Side-chain requirements of a minibinder against Pantoea chorismate mutase

The site considered here, on chorismate mutase from Pantoea, poses a problem of mixed chemistry. Its helices and loops set aromatic and aliphatic side chains among acidic and basic ones. Covering the nonpolar groups is generally favorable, but covering a charge strips it of water, a cost that a suitable partner must repay. A binder of 63 residues has to meet both demands with one small fold. All structures and outcomes described here are computed, and only experiment could confirm them.

Target sequence: MTHFTTILFSSLFVCCNVFAGPVSSVALGTLSTALNERMQVMKEVAGYKAQHHLPIEDLPREQQVMQSMLKNAEQAGLEPHSVEPFVHALMNASKAIQYRYRADWLSVPDNAAVRDLADTRQQIQRLDSQLLNAIGQQLLAGGFPHAERAWLASQLTAANLSEGDKNSLLTSLASIRRSQ

Starting binder sequence: VARRDPFDFAYYARELRSAKRALHNNRFFSRGNSEETFEIFKKFRERLARRSGPDNFDFFFAL

Predicted starting complex, target first:
């Protein structure tokens, strides 16, 4: 009897803009948390680099990060070449956030304490492993169709992460494949 | 508007040039997102000029 009202709810959801509603699995939830934390940590990275007069862009370091993340992707059961666009989008978003903080601090200085970069990079390494594992599990749980990507977009709330950065990052998830 | 740290201006000026180079080479921004990356460069440039004072900025960059 009450199950027939489910059809009405489905119709109302389409008409009531329910597409942005939560659609999550454990893996998708883990992925959103790890991504958001990784983006948030870029504030500390930018702060450390500003204090020590270090460049934001470091192409040799970025090449090492790419190689490390492709190894982690393989260990997570992902085909390494399919992950490259995602890693590029992630690093580009990270640099963009750092430059936006740098610009913000020219107008409104921020004296927040910053951890040593080695400690922050250890956190990033753990987050990178967690997000790649979660991607692997989410591909087994239905992958990244439009509803899952829209839900992820709603969870990425880190400051100085733009809609363009989000779009590139989330689009790159659609091309990721498992090794199997 | 004068800054006490002489390396602060030179450091930020170098980073502005590096951001411009990354924009030109499409390394700094997401694919197809050149407008947002251009706004980062523009924001950085405007705020650096304001912080350093117009005389120092105009002299250093010869703009």
């Amino acid at each position: 009897m009450t199950h027939f009202t489910t059809i009405l709810f489905s119709s109302l959801f389409v008409c009531c803009n329910v597409f942005a509603g939560p659609v999550s699995s454990v893996a998708l939830g883990t992925l959103s948390t790890a991504l958001n934390e990784r983006m948030q940590v870029m504030k500390e990275v930018a702060g450390y680099k500003a204090q020590h007069h270090l460049p934001i862009e470091d192409l040799p370091r970025e090449q090492q990060v790419m190689q490390s993340m492709l190894k982690n992707a393989e260990q997570a059961g992902l085909e390494p070449h399919s992950v490259e666009p995602f890693v590029h989008a992630l690093m580009n978003a990270s640099k963009a956030i750092q430059y936006r903080y740098r610009a913000d601090w020219l107008s409104v200085p921020d004296n927040a304490a910053v951890r040593d970069l080695a400690d922050t990079r250890q956190q990033i390494q753990r987050l990178d492993s967690q997000l790649l594992n979660a991607i692997g599990q989410q591909l087994l749980a239905g992958g990244f169709p439009h509803a899952e990507r829209a839900w992820l977009a709603s969870q990425l709330t880190a400051a100085n992460l733009s809609e363009g950065d989000k779009n590139s990052l989330l689009t790159s998830l659609a091309s990721i494949r498992r090794s199997q | 508007v004068a800054r006490r740290d002489p390396f602060d201006f030179a450091y930020y000026a170098r980073e502005l040039r590096s951001a411009k180079r990354a924009l030109h080479n499409n390394r700094f921004f997401s694919r197809g997102n050149s407008e947002e990356t251009f706004e980062i460069f523009k924001k950085f440039r405007e705020r650096l000029a304001r912080r350093s004072g117009p005389d120092n900025f105009d002299f250093f960059f010869a703009l």

Each candidate carries one or more substitutions in the binder and is compared with the working design, the best one found up to that point. The starting binder holds that role first, although the prediction cannot place it reliably on the target.

1. R27->T + L48->K replaces a loop arginine with a short polar residue and puts a charge in place of a leucine in the binder's second helix. Neither original residue has contacts that can be assigned. The candidate comes out behind in the prediction. It too lacks a dependable placement, so contacts offer no explanation, and the loss cannot be divided between the substitutions.

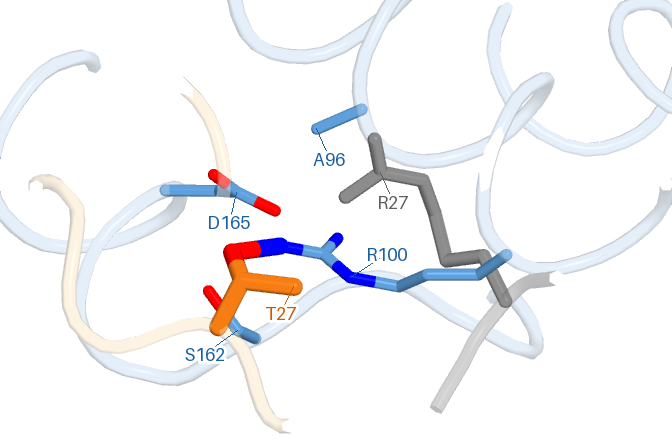
R27->T near target A96, R100, S162 and D165, with the old binder laid onto the new pose, the old side chain in gray, the new one in orange and target residues in blue. Only one of the repeated predictions is pictured each time, with dashes for its possible hydrogen bonds; only those that persist from model to model count as bonds in the text.

2. E15->Y + S18->D removes an acid from the binder's first helix and adds another about a turn along. What E15 and S18 touch is undetermined at this stage. The prediction puts this pair behind the starting design. The binder's position remains uncertain, and either substitution could be responsible.

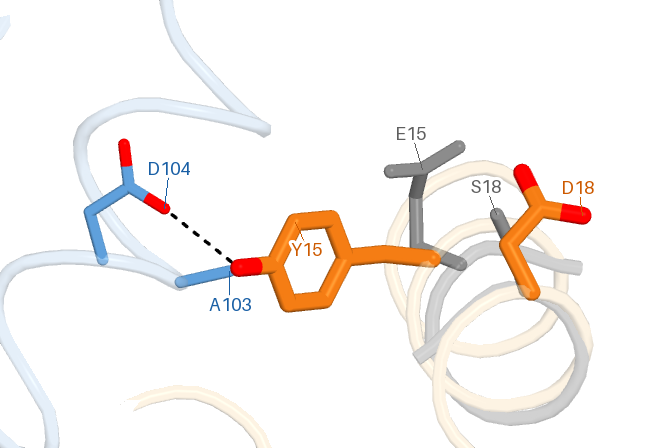
E15->Y + S18->D near target A103 and D104, with the old binder laid onto the new pose.

3. Y11->L exchanges a first-helix tyrosine, with no established partner on the target, for leucine. This candidate comes out behind. No reliable complex emerges to show why, although leucine keeps nonpolar bulk while giving up the ring and hydroxyl, which suggests that hydrophobicity alone is insufficient here.

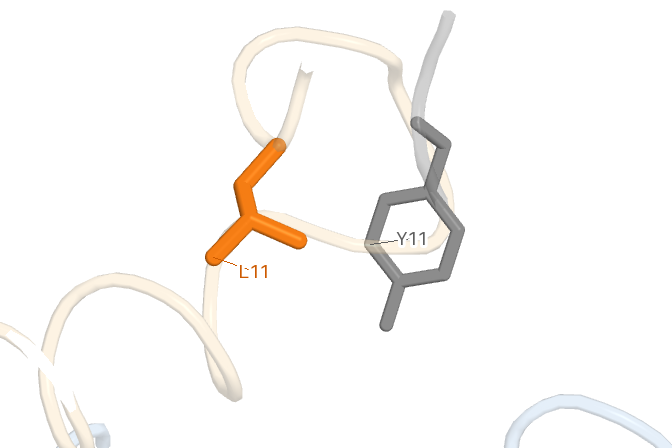
Y11->L with the old binder laid onto the new pose and no target residue close enough to be drawn.

4. E36->R reverses a charge in the second helix, where the glutamate's contacts are likewise unresolved. In the prediction, the reversal falls behind. Arginine yields no trustworthy placement either, so a preference for the acid is plausible but has no structural support from this comparison.

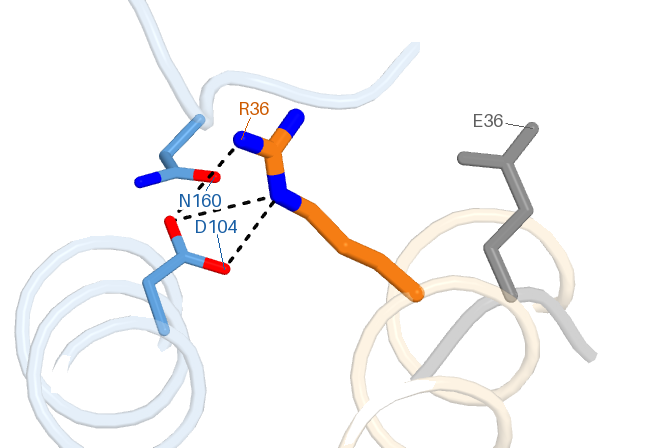
E36->R near target D104 and N160, with the old binder laid onto the new pose.

5. Y12->H puts a smaller, more polar ring in place of another first-helix tyrosine whose partners are unknown. The two designs come out about level. Histidine leaves the binder's position unsettled, and the substitution is not kept.

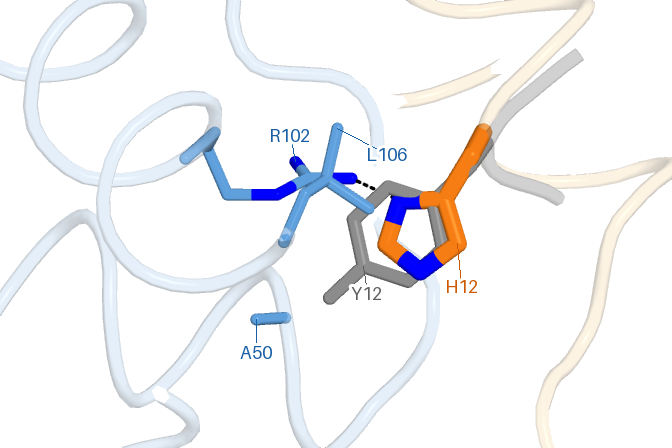
Y12->H with target A50, R102 and L106.

6. Y11->S + N33->Q shortens the tyrosine to serine and lengthens a loop asparagine by a methylene group. Neither starting residue can be paired with any part of the target. The candidate comes out behind, again without a credible docking arrangement. This agrees with the cost of replacing Y11 in candidate 3, although the loop substitution may contribute.

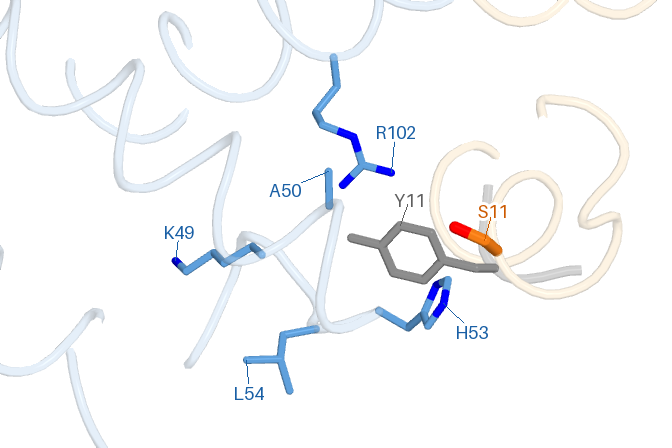
Y11->S with target K49, A50, H53, L54 and R102.

7. Y12->Q replaces the tyrosine, still without assignable contacts, with a flexible neutral amide. The candidate comes out ahead in the prediction and becomes the working design. The binder now has a well-defined position, with Q12 resting against target R102 and L106. Since histidine made no appreciable difference, added polarity alone seems an unlikely cause. A slender chain may fit beside these target residues more easily than either ring.

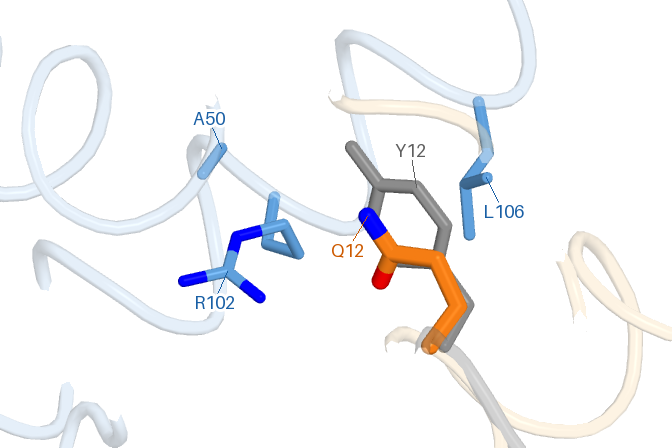
Y12->Q with target A50, R102 and L106.

8. S34->I introduces a branched hydrophobic side chain in the second helix, where serine makes no lasting contact with the target. The prediction is essentially unchanged. Isoleucine finds no consistent partner either, so its extra nonpolar surface probably has nothing to cover. The working design retains S34.

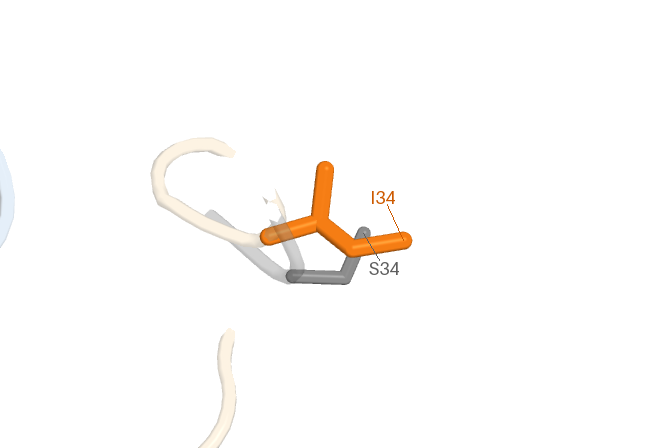
S34->I, with no target residue close enough to be drawn.

9. F7->L + K42->R alters a loop phenylalanine that lies against target W105 and P109, together with a second-helix lysine that does not steadily engage the target. This pair comes out ahead, and both substitutions enter the working design. L7 keeps the contact with target P109 and meets L106 in place of W105, while R42 remains unengaged. Leucine may suit this nonpolar patch better, but an effect of arginine on the binder's own helix is also possible, and neither substitution is tested alone.

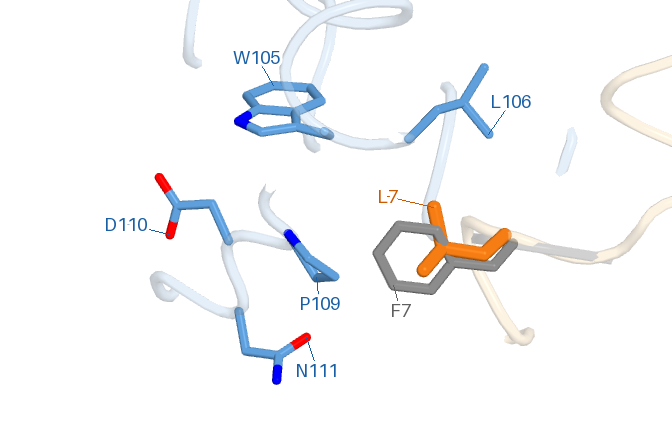
F7->L with target W105, L106, P109, D110 and N111.

10. N25->R places a long, positive side chain in the first helix, at an asparagine with no persistent target contact. The candidate comes out behind. R25 forms a salt bridge with target E57, but binder R27 loses its own salt bridge to that glutamate and no longer lies against E57 or target L59. The arginines appear to compete for the same acid, so the new ion pair displaces an existing interaction.

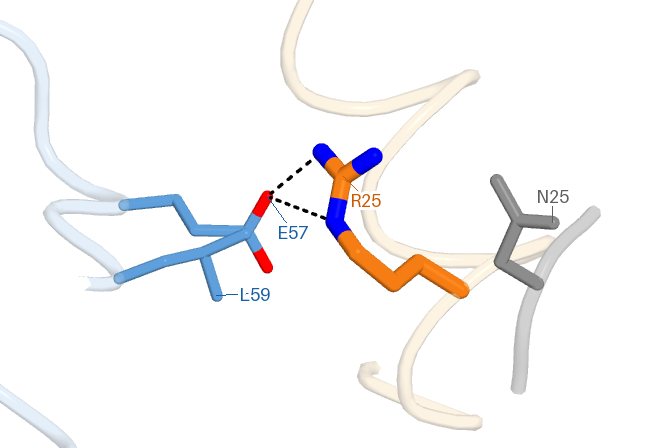
N25->R with target E57 and L59.

11. E36->Q removes a charge while roughly preserving shape. In the working design, E36 hydrogen-bonds to target S162 and the backbone of G164, but also lies near the like-charged target D165. The prediction puts the amide far behind, and the binder no longer settles into a reliable position. Any relief of repulsion is apparently outweighed by what is lost. Together with the result for arginine, this suggests that the site needs a carboxylate, a stronger hydrogen-bond acceptor than an amide.

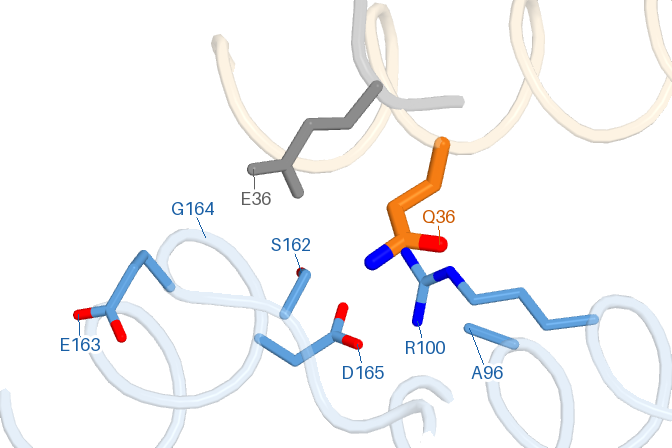
E36->Q near target S162, G164 and D165, with the variant laid onto the earlier design's pose.

12. A19->L enlarges a first-helix alanine that touches target Y99. This candidate comes out far ahead and is adopted as the working design. L19 meets the same tyrosine, and the gain comes despite the loss of a backbone hydrogen bond from binder R27 to target K95. With no new partner to explain it, the likely reason is that leucine covers more of the aromatic side chain and fills space that a methyl group leaves open.

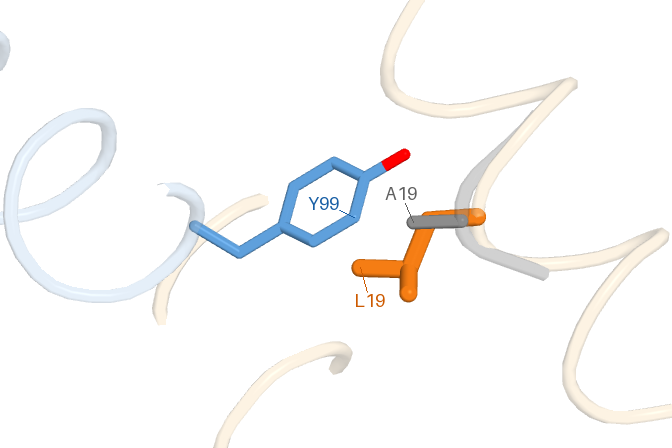
A19->L with target Y99.

13. L19->D puts a carboxylate of similar branched shape in place of the leucine resting on target Y99. In the prediction, it falls far behind, and a dependable placement is lost. Aspartate would be costly to remove from water beside an aromatic ring, and it is also less favorable in a helix. Alanine, leucine and aspartate together point to a position that rewards nonpolar bulk.

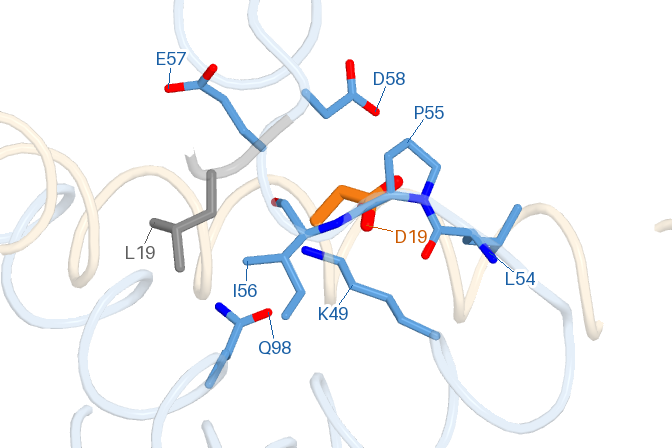
L19->D near target P55, I56, E57 and Q98, with the variant laid onto the earlier design's pose.

14. N25->R + I40->L combines arginine at the unengaged asparagine with an isomer of the second-helix isoleucine, which lies against target A96, Y99 and R100. The candidate comes out about even and is not carried forward. R25 again pairs with target E57, while binder R27 loses that salt bridge and its contact with target L59. L40 keeps target Y99 and R100 but not A96, and binder R47 no longer rests on target A103. In return, binder R27 gains a backbone hydrogen bond to target N92, and binder E36 a salt bridge to target R100. These gains and losses may cancel. Leucine cannot be credited with offsetting the arginine, because the working design has also changed since candidate 10.

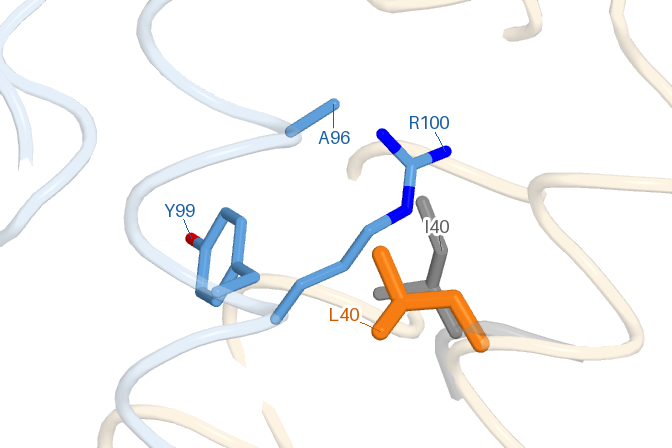
I40->L with target A96, Y99 and R100.

15. Y11->D substitutes a short acid for a tyrosine whose contacts are now defined. Y11 lies against target A50, H53, L54 and R102, and hydrogen-bonds to R102 and the backbones of K49 and L54. The candidate comes out behind. D11 touches and hydrogen-bonds only to target H53. Binder R3 and R4 lose contacts with target Q51, and binder D5 loses its backbone hydrogen bond to H53. New contacts from binder P6 to target Q51, binder L7 to target W105 and binder Q12 to target R102, the last a hydrogen bond, do not make up the difference. Leucine, serine and aspartate all lack tyrosine's combination of a broad ring and a far-reaching hydroxyl, which probably explains why each appears in a candidate that trails.

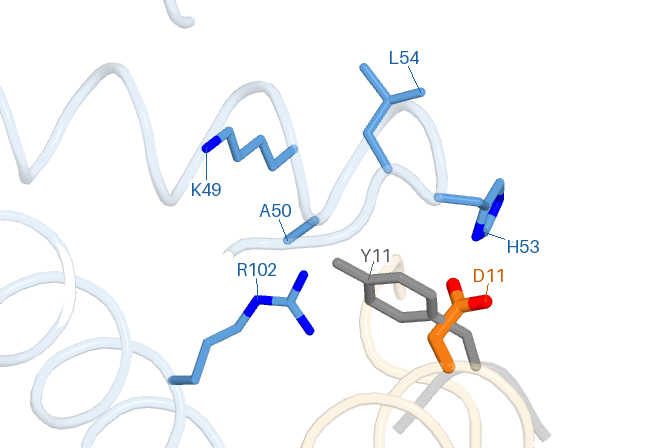
Y11->D with target K49, A50, H53, L54 and R102.

The best design overall is candidate 12, which carries F7->L + Y12->Q + A19->L + K42->R. It comes out far ahead of the starting binder in the prediction, and its interface is modelled with confidence.

Final binder sequence: VARRDPLDFAYQARELRSLKRALHNNRFFSRGNSEETFEIFRKFRERLARRSGPDNFDFFFAL

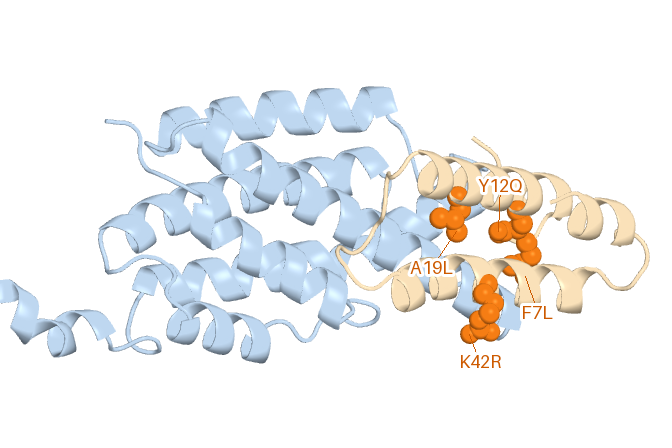
The whole final complex, with the target in pale blue, the binder in pale orange and the side chains that differ from the start as orange spheres.

The predictions favor a binder that covers the target's nonpolar side chains and places specific polar groups around them. The clearest preferences are for leucine at binder position 19 against target Y99, tyrosine at 11 reaching target R102 and the backbones of K49 and L54, and glutamate at 36 beside target S162 and G164. At binder position 12, glutamine is preferred to either ring tried against target R102 and L106.

Other modelled contacts complete the interface, although their individual contributions are not isolated. Binder L7, I40, F44 and L48 supply nonpolar surface along target Y99, L106 and their neighbors. Binder E15, R27 and R47 form salt bridges with target R102, E57 and D104, respectively, and the binder's N-terminal loop hydrogen-bonds to target Q51 and H53.

The predictions argue against an acid at binder position 19, against neutralizing or reversing the charge at 36, and against smaller replacements for Y11. They show no benefit from a second arginine competing for target E57, or from hydrophobic bulk at binder position 34, where it has no steady partner.